Engineer: The target is the large ribosomal subunit protein uL24 from Actinomycetota, with this sequence: MQRVKRNDTVRVISGKDAGKEGRVVNVYLARDRVMVEGVNRVTKHQKRQRTRAGGQEGGLIHEEAPIHLSNVMPVCPSCGKPARVGTKVIDGKRVRFCRKCDSEF

The starting design is a 75-residue minibinder: SEFERVLREASRAFREAMADPSVSEDRSMVVGYRVLASAIRSGAYRGDEDALFDRFDREAVRAADEILRERRAAQ

The predicted pose of the binder on its target:
Amino acid sequence: MQRVKRNDTVRVISGKDAGKEGRVVNVYLARDRVMVEGVNRVTKHQKRQRTRAGGQEGGLIHEEAPIHLSNVMPVCPSCGKPARVGTKVIDGKRVRFCRKCDSEF
Amino acid sequence: SEFERVLREASRAFREAMADPSVSEDRSMVVGYRVLASAIRSGAYRGDEDALFDRFDREAVRAADEILRERRAAQ
């Protein structure tokens, strides 16, 4: 079972964005990456591009870049704290729970 | 279907970004995720979101591995 899932709130625990919290857009498990709203935003100057249709695109853009899964911790919605995730079976389904307060995620 | 249309749009955007060697796989994944997220936010896609993201992830990994392998072979 994944420790971090889409739509979780996570806290960044290391790196340049340490202390920030945001919603998980998605987890790229094959590369151990996670995209978090408002985290690791970069400002890019996108080069103008000409297509065979003659269009031009470019300019200053803002985008989030993914960060490594090891740099985030889920925030428990019940206690509001970043917490390690446990797994247990309830009614035949595996669920995540907060190891600090035992609430289900 | 909405699922196949949105998936095709995100996969196309991912592959277009990957075609530029100066664009990292991480940036290309963001491009694809934004297509999916935009379709969900606008209501253009109203189906199973987890299935959509999972399917895109599998297709993106396969495409990235293929593209990167071809680049190494061409060096």

Where do they meet?

Analyst: Every structure and binding outcome here is a computational prediction, not a measurement. The binder lays its second and third helices across strands and loops of the target. There the target offers Tyr28, Ala30, Met35 and Pro66 for packing, and Asn26 for hydrogen bonds. Its Arg6, Arg31 and Arg33 pair with acidic binder residues, while its Glu63 and Glu64 pair with binder arginines. Each mutant is compared with the template, meaning the best design so far.

Engineer: What happens with asparagine in place of the binder's Glu49?

Analyst: Predicted binding is reduced. Glu49, on helix 3, forms a salt bridge with target Arg6. The mutant cannot be placed on the target with confidence, so its contacts are unknown, but a shorter, neutral amide is probably a poor substitute for that charged partner.

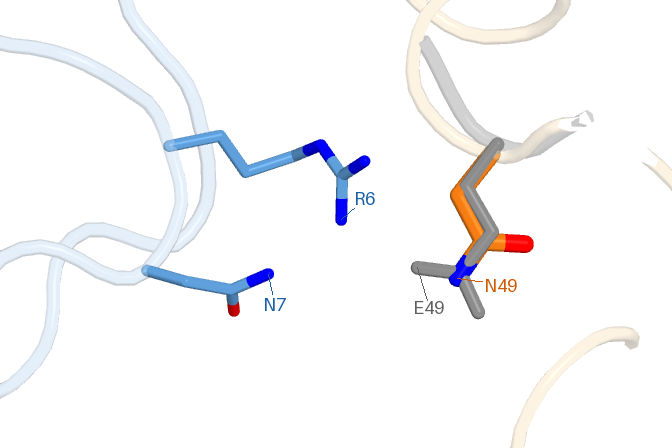
Asparagine (orange) in place of Glu49 (gray), overlaid on the template's pose, with target Arg6 and Asn7 in blue. Each close-up shows one of several predicted models, with close polar atoms joined by dashes; the text counts only contacts that most of the models share.

Engineer: And histidine in place of Glu25, on binder helix 2?

Analyst: Computed binding goes down. Glu25 lies against target Tyr28, hydrogen-bonds to it, and makes a salt bridge with target Arg31. No reliable pose emerges for the mutant. Histidine is mostly neutral, so it presumably gives up the attraction to the arginine.

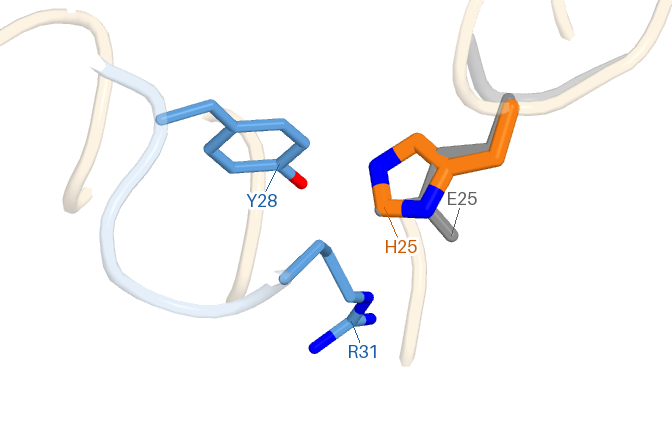
Histidine in place of Glu25, overlaid on the template's pose, with target Tyr28 and Arg31.

Engineer: What about aspartate in place of Glu25?

Analyst: It is disfavored by the calculation, and the arrangement of the complex is uncertain. Aspartate keeps the charge but is one methylene shorter, which suggests that this position also needs the length to reach target Tyr28 and Arg31.

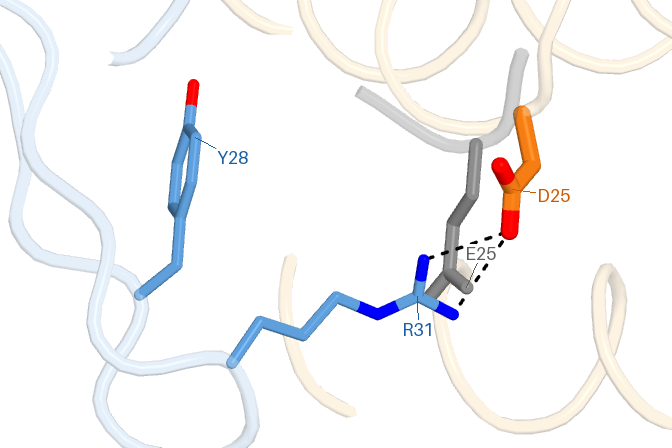
Aspartate in place of Glu25, with target Tyr28 and Arg31.

Engineer: On binder helix 3, how does glutamate in place of Val61 fare?

Analyst: That mutant is predicted to bind more weakly. Val61 rests against target Tyr28 and Ala30. There is no dependable picture of the new contacts, but putting a carboxylate on this largely nonpolar patch would probably strip away its water with little in return.

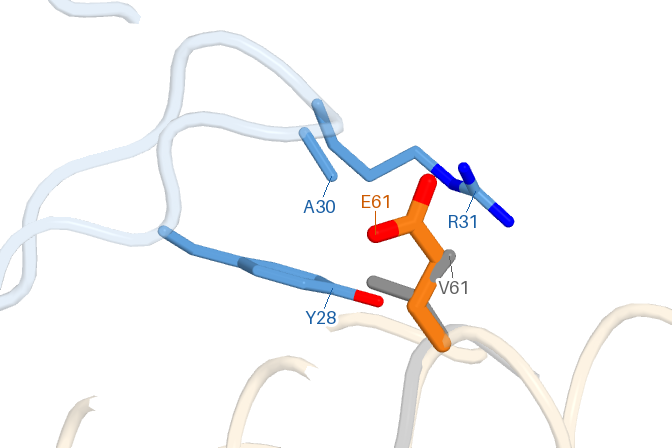
Glutamate in place of Val61, overlaid on the template's pose, with target Tyr28, Ala30 and Arg31.

Engineer: And tyrosine in place of Val61?

Analyst: The replacement is expected to reduce affinity, and it yields no trustworthy pose. The ring may be too bulky for the space that valine fills beside target Tyr28 and Ala30. Together, the two mutants suggest a preference for a compact, nonpolar side chain.

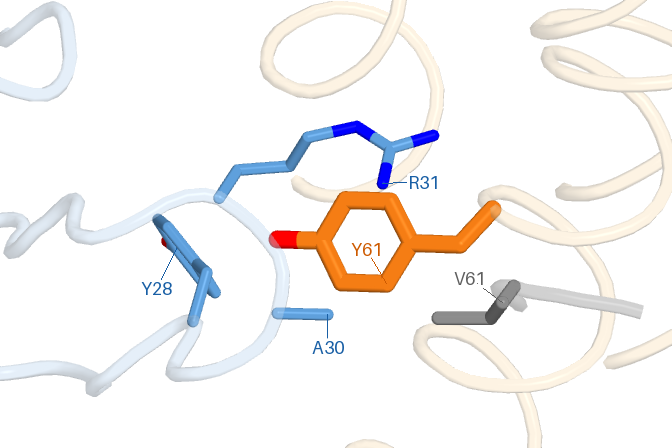
Tyrosine in place of Val61, with target Tyr28, Ala30 and Arg31.

Engineer: What does phenylalanine in place of the binder's Asp57 do?

Analyst: Computed binding drops. Asp57, on helix 3, hydrogen-bonds to target Asn26. The mutant's placement is unresolved, but a phenyl ring cannot make that bond and may also crowd the target strand.

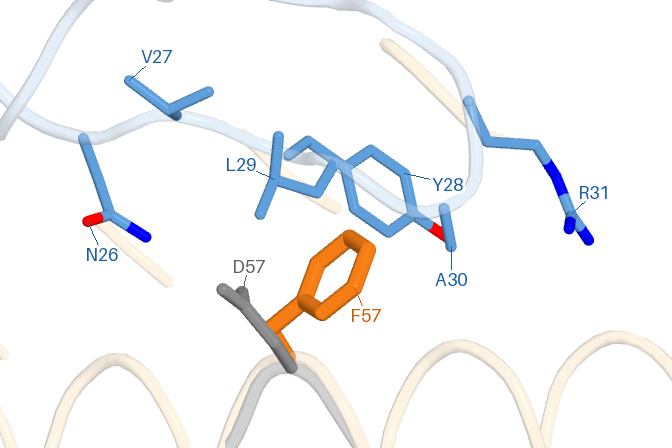
Phenylalanine in place of Asp57, overlaid on the template's pose, with target Asn26 through Arg31.

Engineer: How about histidine in place of Arg27, on binder helix 2?

Analyst: Predicted binding is essentially unchanged, and the template keeps arginine. Arg27 forms a salt bridge with target Glu63 but also sits near the positive charge of target Lys44. Histidine simply leans on Glu63, so losing an attraction and a repulsion together may balance out. Binder Glu25 and Val30 also gain packing against target Arg31 and Ala65, respectively.

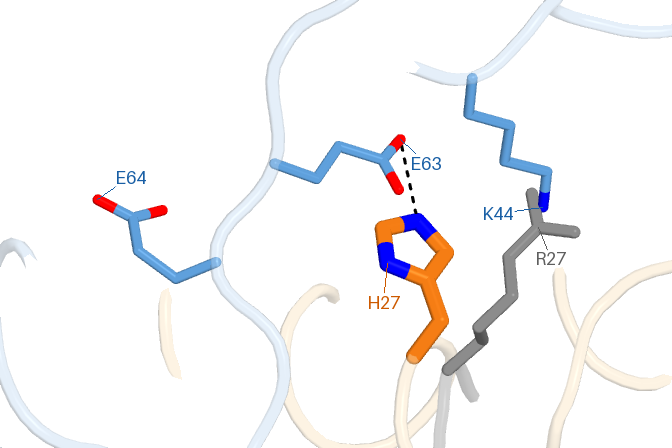
Histidine in place of Arg27, with target Lys44, Glu63 and Glu64.

Engineer: And glycine in place of the binder's Ala64?

Analyst: The calculation disfavors it. Ala64, on helix 3, only grazes target Arg31, and the mutant has no convincing docked arrangement, so contacts do not explain the result. Glycine's flexibility may destabilize the helix.

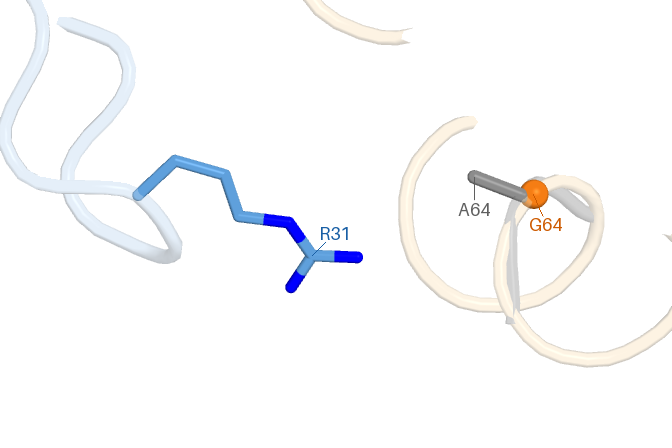
Glycine in place of Ala64, overlaid on the template's pose, with target Arg31.

Engineer: What comes of arginine in place of the binder's Glu25?

Analyst: Predicted binding is reduced. Where this mutant sits is unclear, but the replacement turns the salt-bridge partner of target Arg31 into a like charge, which probably repels it and may disturb the contact with target Tyr28.

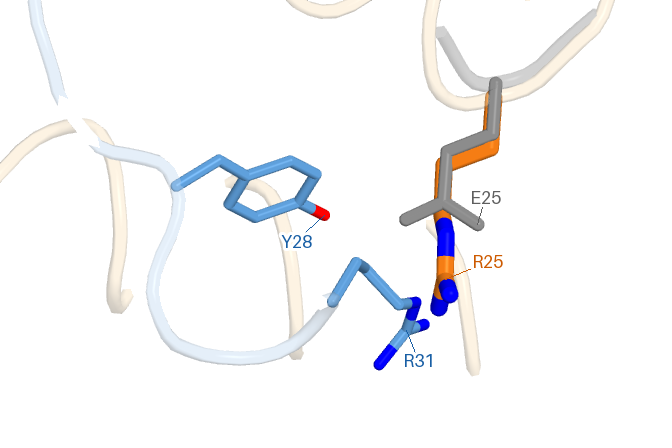
Arginine in place of Glu25, overlaid on the template's pose, with target Tyr28 and Arg31.

Engineer: And asparagine in place of the binder's Asp57?

Analyst: This mutant is predicted to bind far more tightly, and it becomes the template. Asn57 keeps the hydrogen bond to target Asn26, adds one to the backbone of target Val27, and packs against target Tyr28. Asparagine is about the size of aspartate, but its amide can donate hydrogen bonds as well as accept them. That likely suits an exposed backbone carbonyl, and a neutral group is also easier to bury.

Elsewhere, binder Glu25 gains packing with target Arg31, and binder Val30 with target Glu63. Binder Tyr33 now touches target Val25 but loses its hydrogen bond to target Asn26.

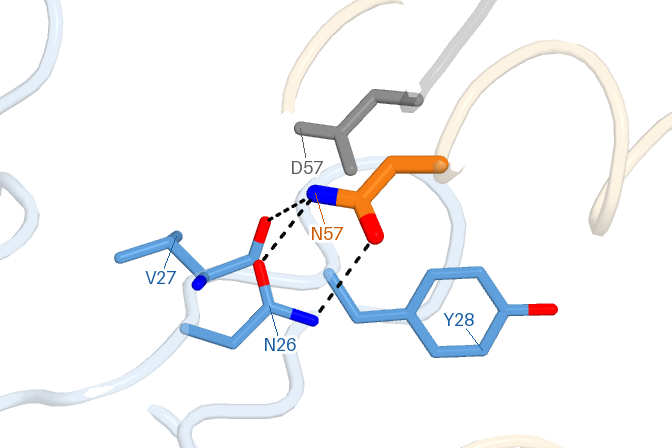
Asparagine in place of Asp57, with target Asn26, Val27 and Tyr28.

Engineer: On that template, what about threonine in place of Tyr33?

Analyst: Computed binding goes up, so Thr33 is carried forward with Asn57. The tyrosine, on helix 2, lies across target Val25, Asn26 and Met35. Threonine keeps the Met35 contact and hydrogen-bonds to Asn26. A hydroxyl on a short side chain may fit this partly polar spot more comfortably than a large ring does.

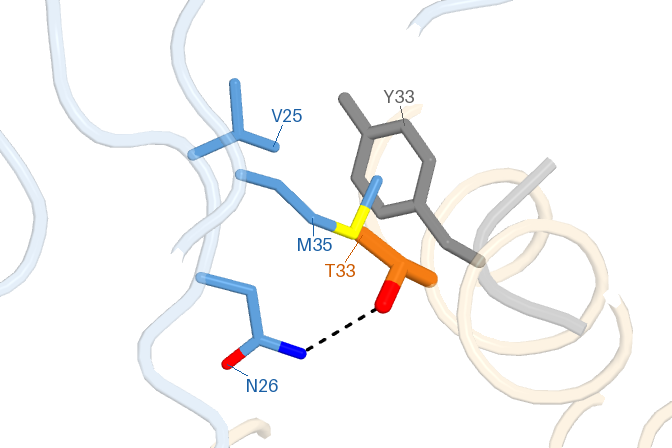
Threonine in place of Tyr33, with target Val25, Asn26 and Met35.

Engineer: How does isoleucine in place of Phe53, on binder helix 3, compare?

Analyst: It is expected to reduce affinity. Phe53 covers both target Arg6 and Asn26, whereas isoleucine reaches only Arg6. A flat aromatic face probably suits those planar guanidinium and amide groups better than a branched chain does. Binder Asp26 and Asn57 pick up contacts with target Tyr28, while binder Arg34 stops packing against target Glu63.

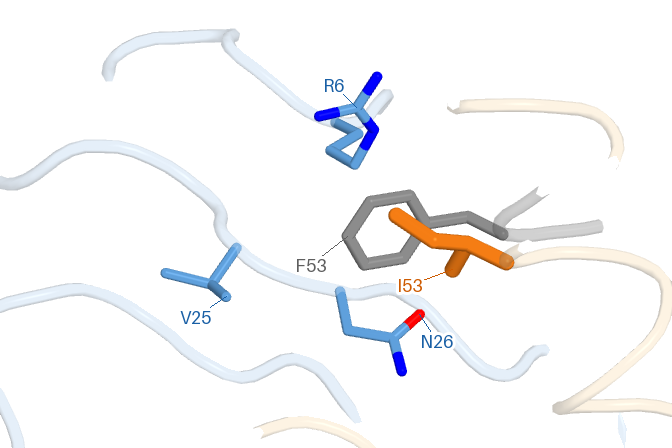
Isoleucine in place of Phe53, with target Arg6, Val25 and Asn26.

Engineer: What about lysine in place of the binder's Ala64?

Analyst: Computed binding stays about level, so alanine remains. Where alanine brushes target Arg31, lysine finds no lasting partner. Arg31 trades its salt bridge with binder Asp65 for one with binder Asp26, and binder Arg34 and Val61 lose packing with target Glu63 and Ala30, respectively. Lysine and alanine both favor helices, unlike glycine, so this position may matter mainly for the binder's fold.

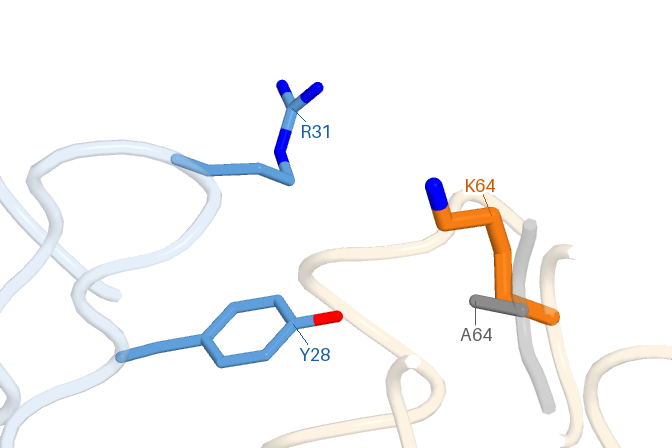
Lysine in place of Ala64, with target Tyr28 and Arg31.

Engineer: And aspartate in place of the binder's Thr33?

Analyst: Predicted binding is greatly reduced. Threonine hydrogen-bonds to target Asn26 and touches target Met35. Aspartate leaves Met35, but it packs against and hydrogen-bonds to both target Asn26 and Tyr28, so contacts alone do not explain such a large drop. One possible cost is partly burying a charge without a positive partner.

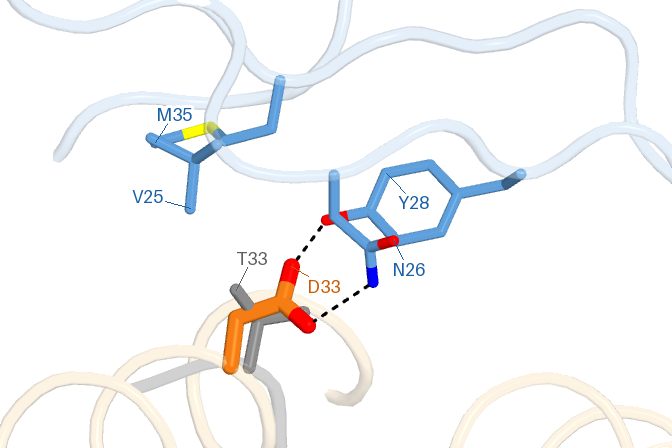
Aspartate in place of Thr33, with target Val25, Asn26, Tyr28 and Met35.

Engineer: What happens with tryptophan in place of the binder's Glu25?

Analyst: The mutant is predicted to bind more weakly. Tryptophan lies against target Tyr28 and Arg31, but without glutamate's hydrogen bond or salt bridge. Binder Asp65 also loses its bridge to Arg31, although binder Arg34 gains one with target Glu64. Like the other replacements here, this suggests a need for negative charge and reach together.

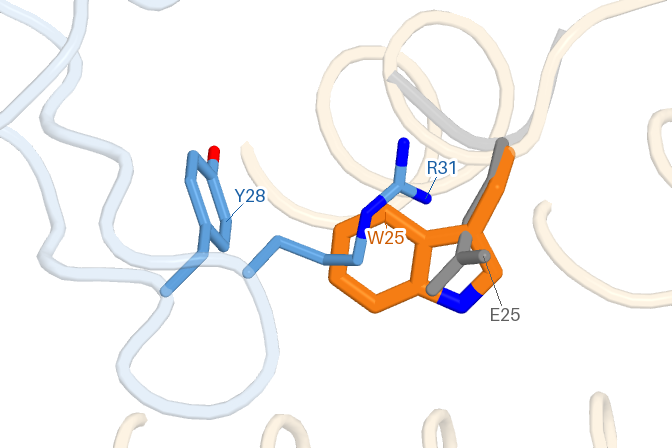
Tryptophan in place of Glu25, with target Tyr28 and Arg31.

Engineer: And methionine in place of Asp26, on binder helix 2?

Analyst: Predicted binding is improved, and the replacement joins the template. Asp26 has a salt bridge with target Arg33 and touches target Pro66. Methionine gives up the bridge and settles against target Tyr28, Arg31, Arg33 and Pro66, while binder Thr33 loses contact with target Met35. The two rings and the arginines' hydrocarbon stems plausibly form a surface that suits a flexible, nonpolar side chain.

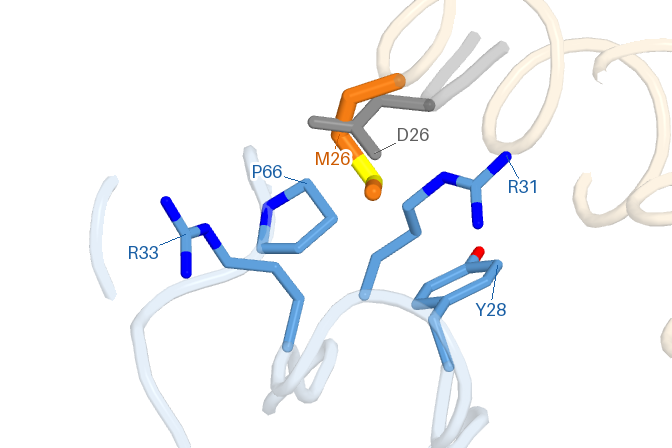
Methionine in place of Asp26, with target Tyr28, Arg31, Arg33 and Pro66.

Engineer: Which design ranks highest overall?

Analyst: The one with methionine in place of Asp26, threonine in place of Tyr33 and asparagine in place of Asp57. It is predicted to bind far more tightly than the start, with a confidently modelled interface. Its sequence is: SEFERVLREASRAFREAMADPSVSEMRSMVVGTRVLASAIRSGAYRGDEDALFDRFNREAVRAADEILRERRAAQ

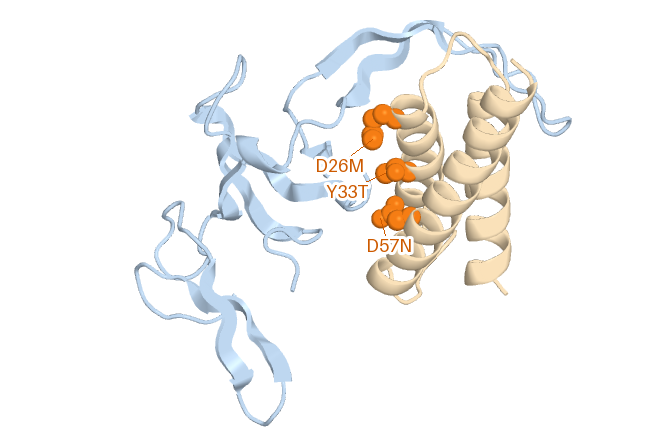
The whole final complex, with the target pale blue, the binder pale orange, and binder Met26, Thr33 and Asn57 as orange spheres.

Engineer: So what does this target want from a binder?

Analyst: Around target Asn26, the predictions favor small, neutral hydrogen-bonding side chains: asparagine at binder position 57, which also reaches the backbone of target Val27, and threonine at 33, which in the final design also bonds to target Tyr28. For packing, they favor methionine at binder position 26, an aromatic ring at 53 and compact valine at 61. Binder Met29 and Val30 also pack at the interface, though no mutant tests them.

They also favor glutamate at binder positions 25 and 49, facing target Arg31 and Arg6, alongside the untested bridges from binder Asp65 and Asp50. Histidine at binder position 27 and lysine at 64 make little difference.

On the binder, the predictions argue against aspartate or a bulky ring at 33 or 57, a shorter or non-acidic side chain at 25, asparagine at 49, isoleucine at 53, an acid or large ring at 61, and glycine within the helix at 64.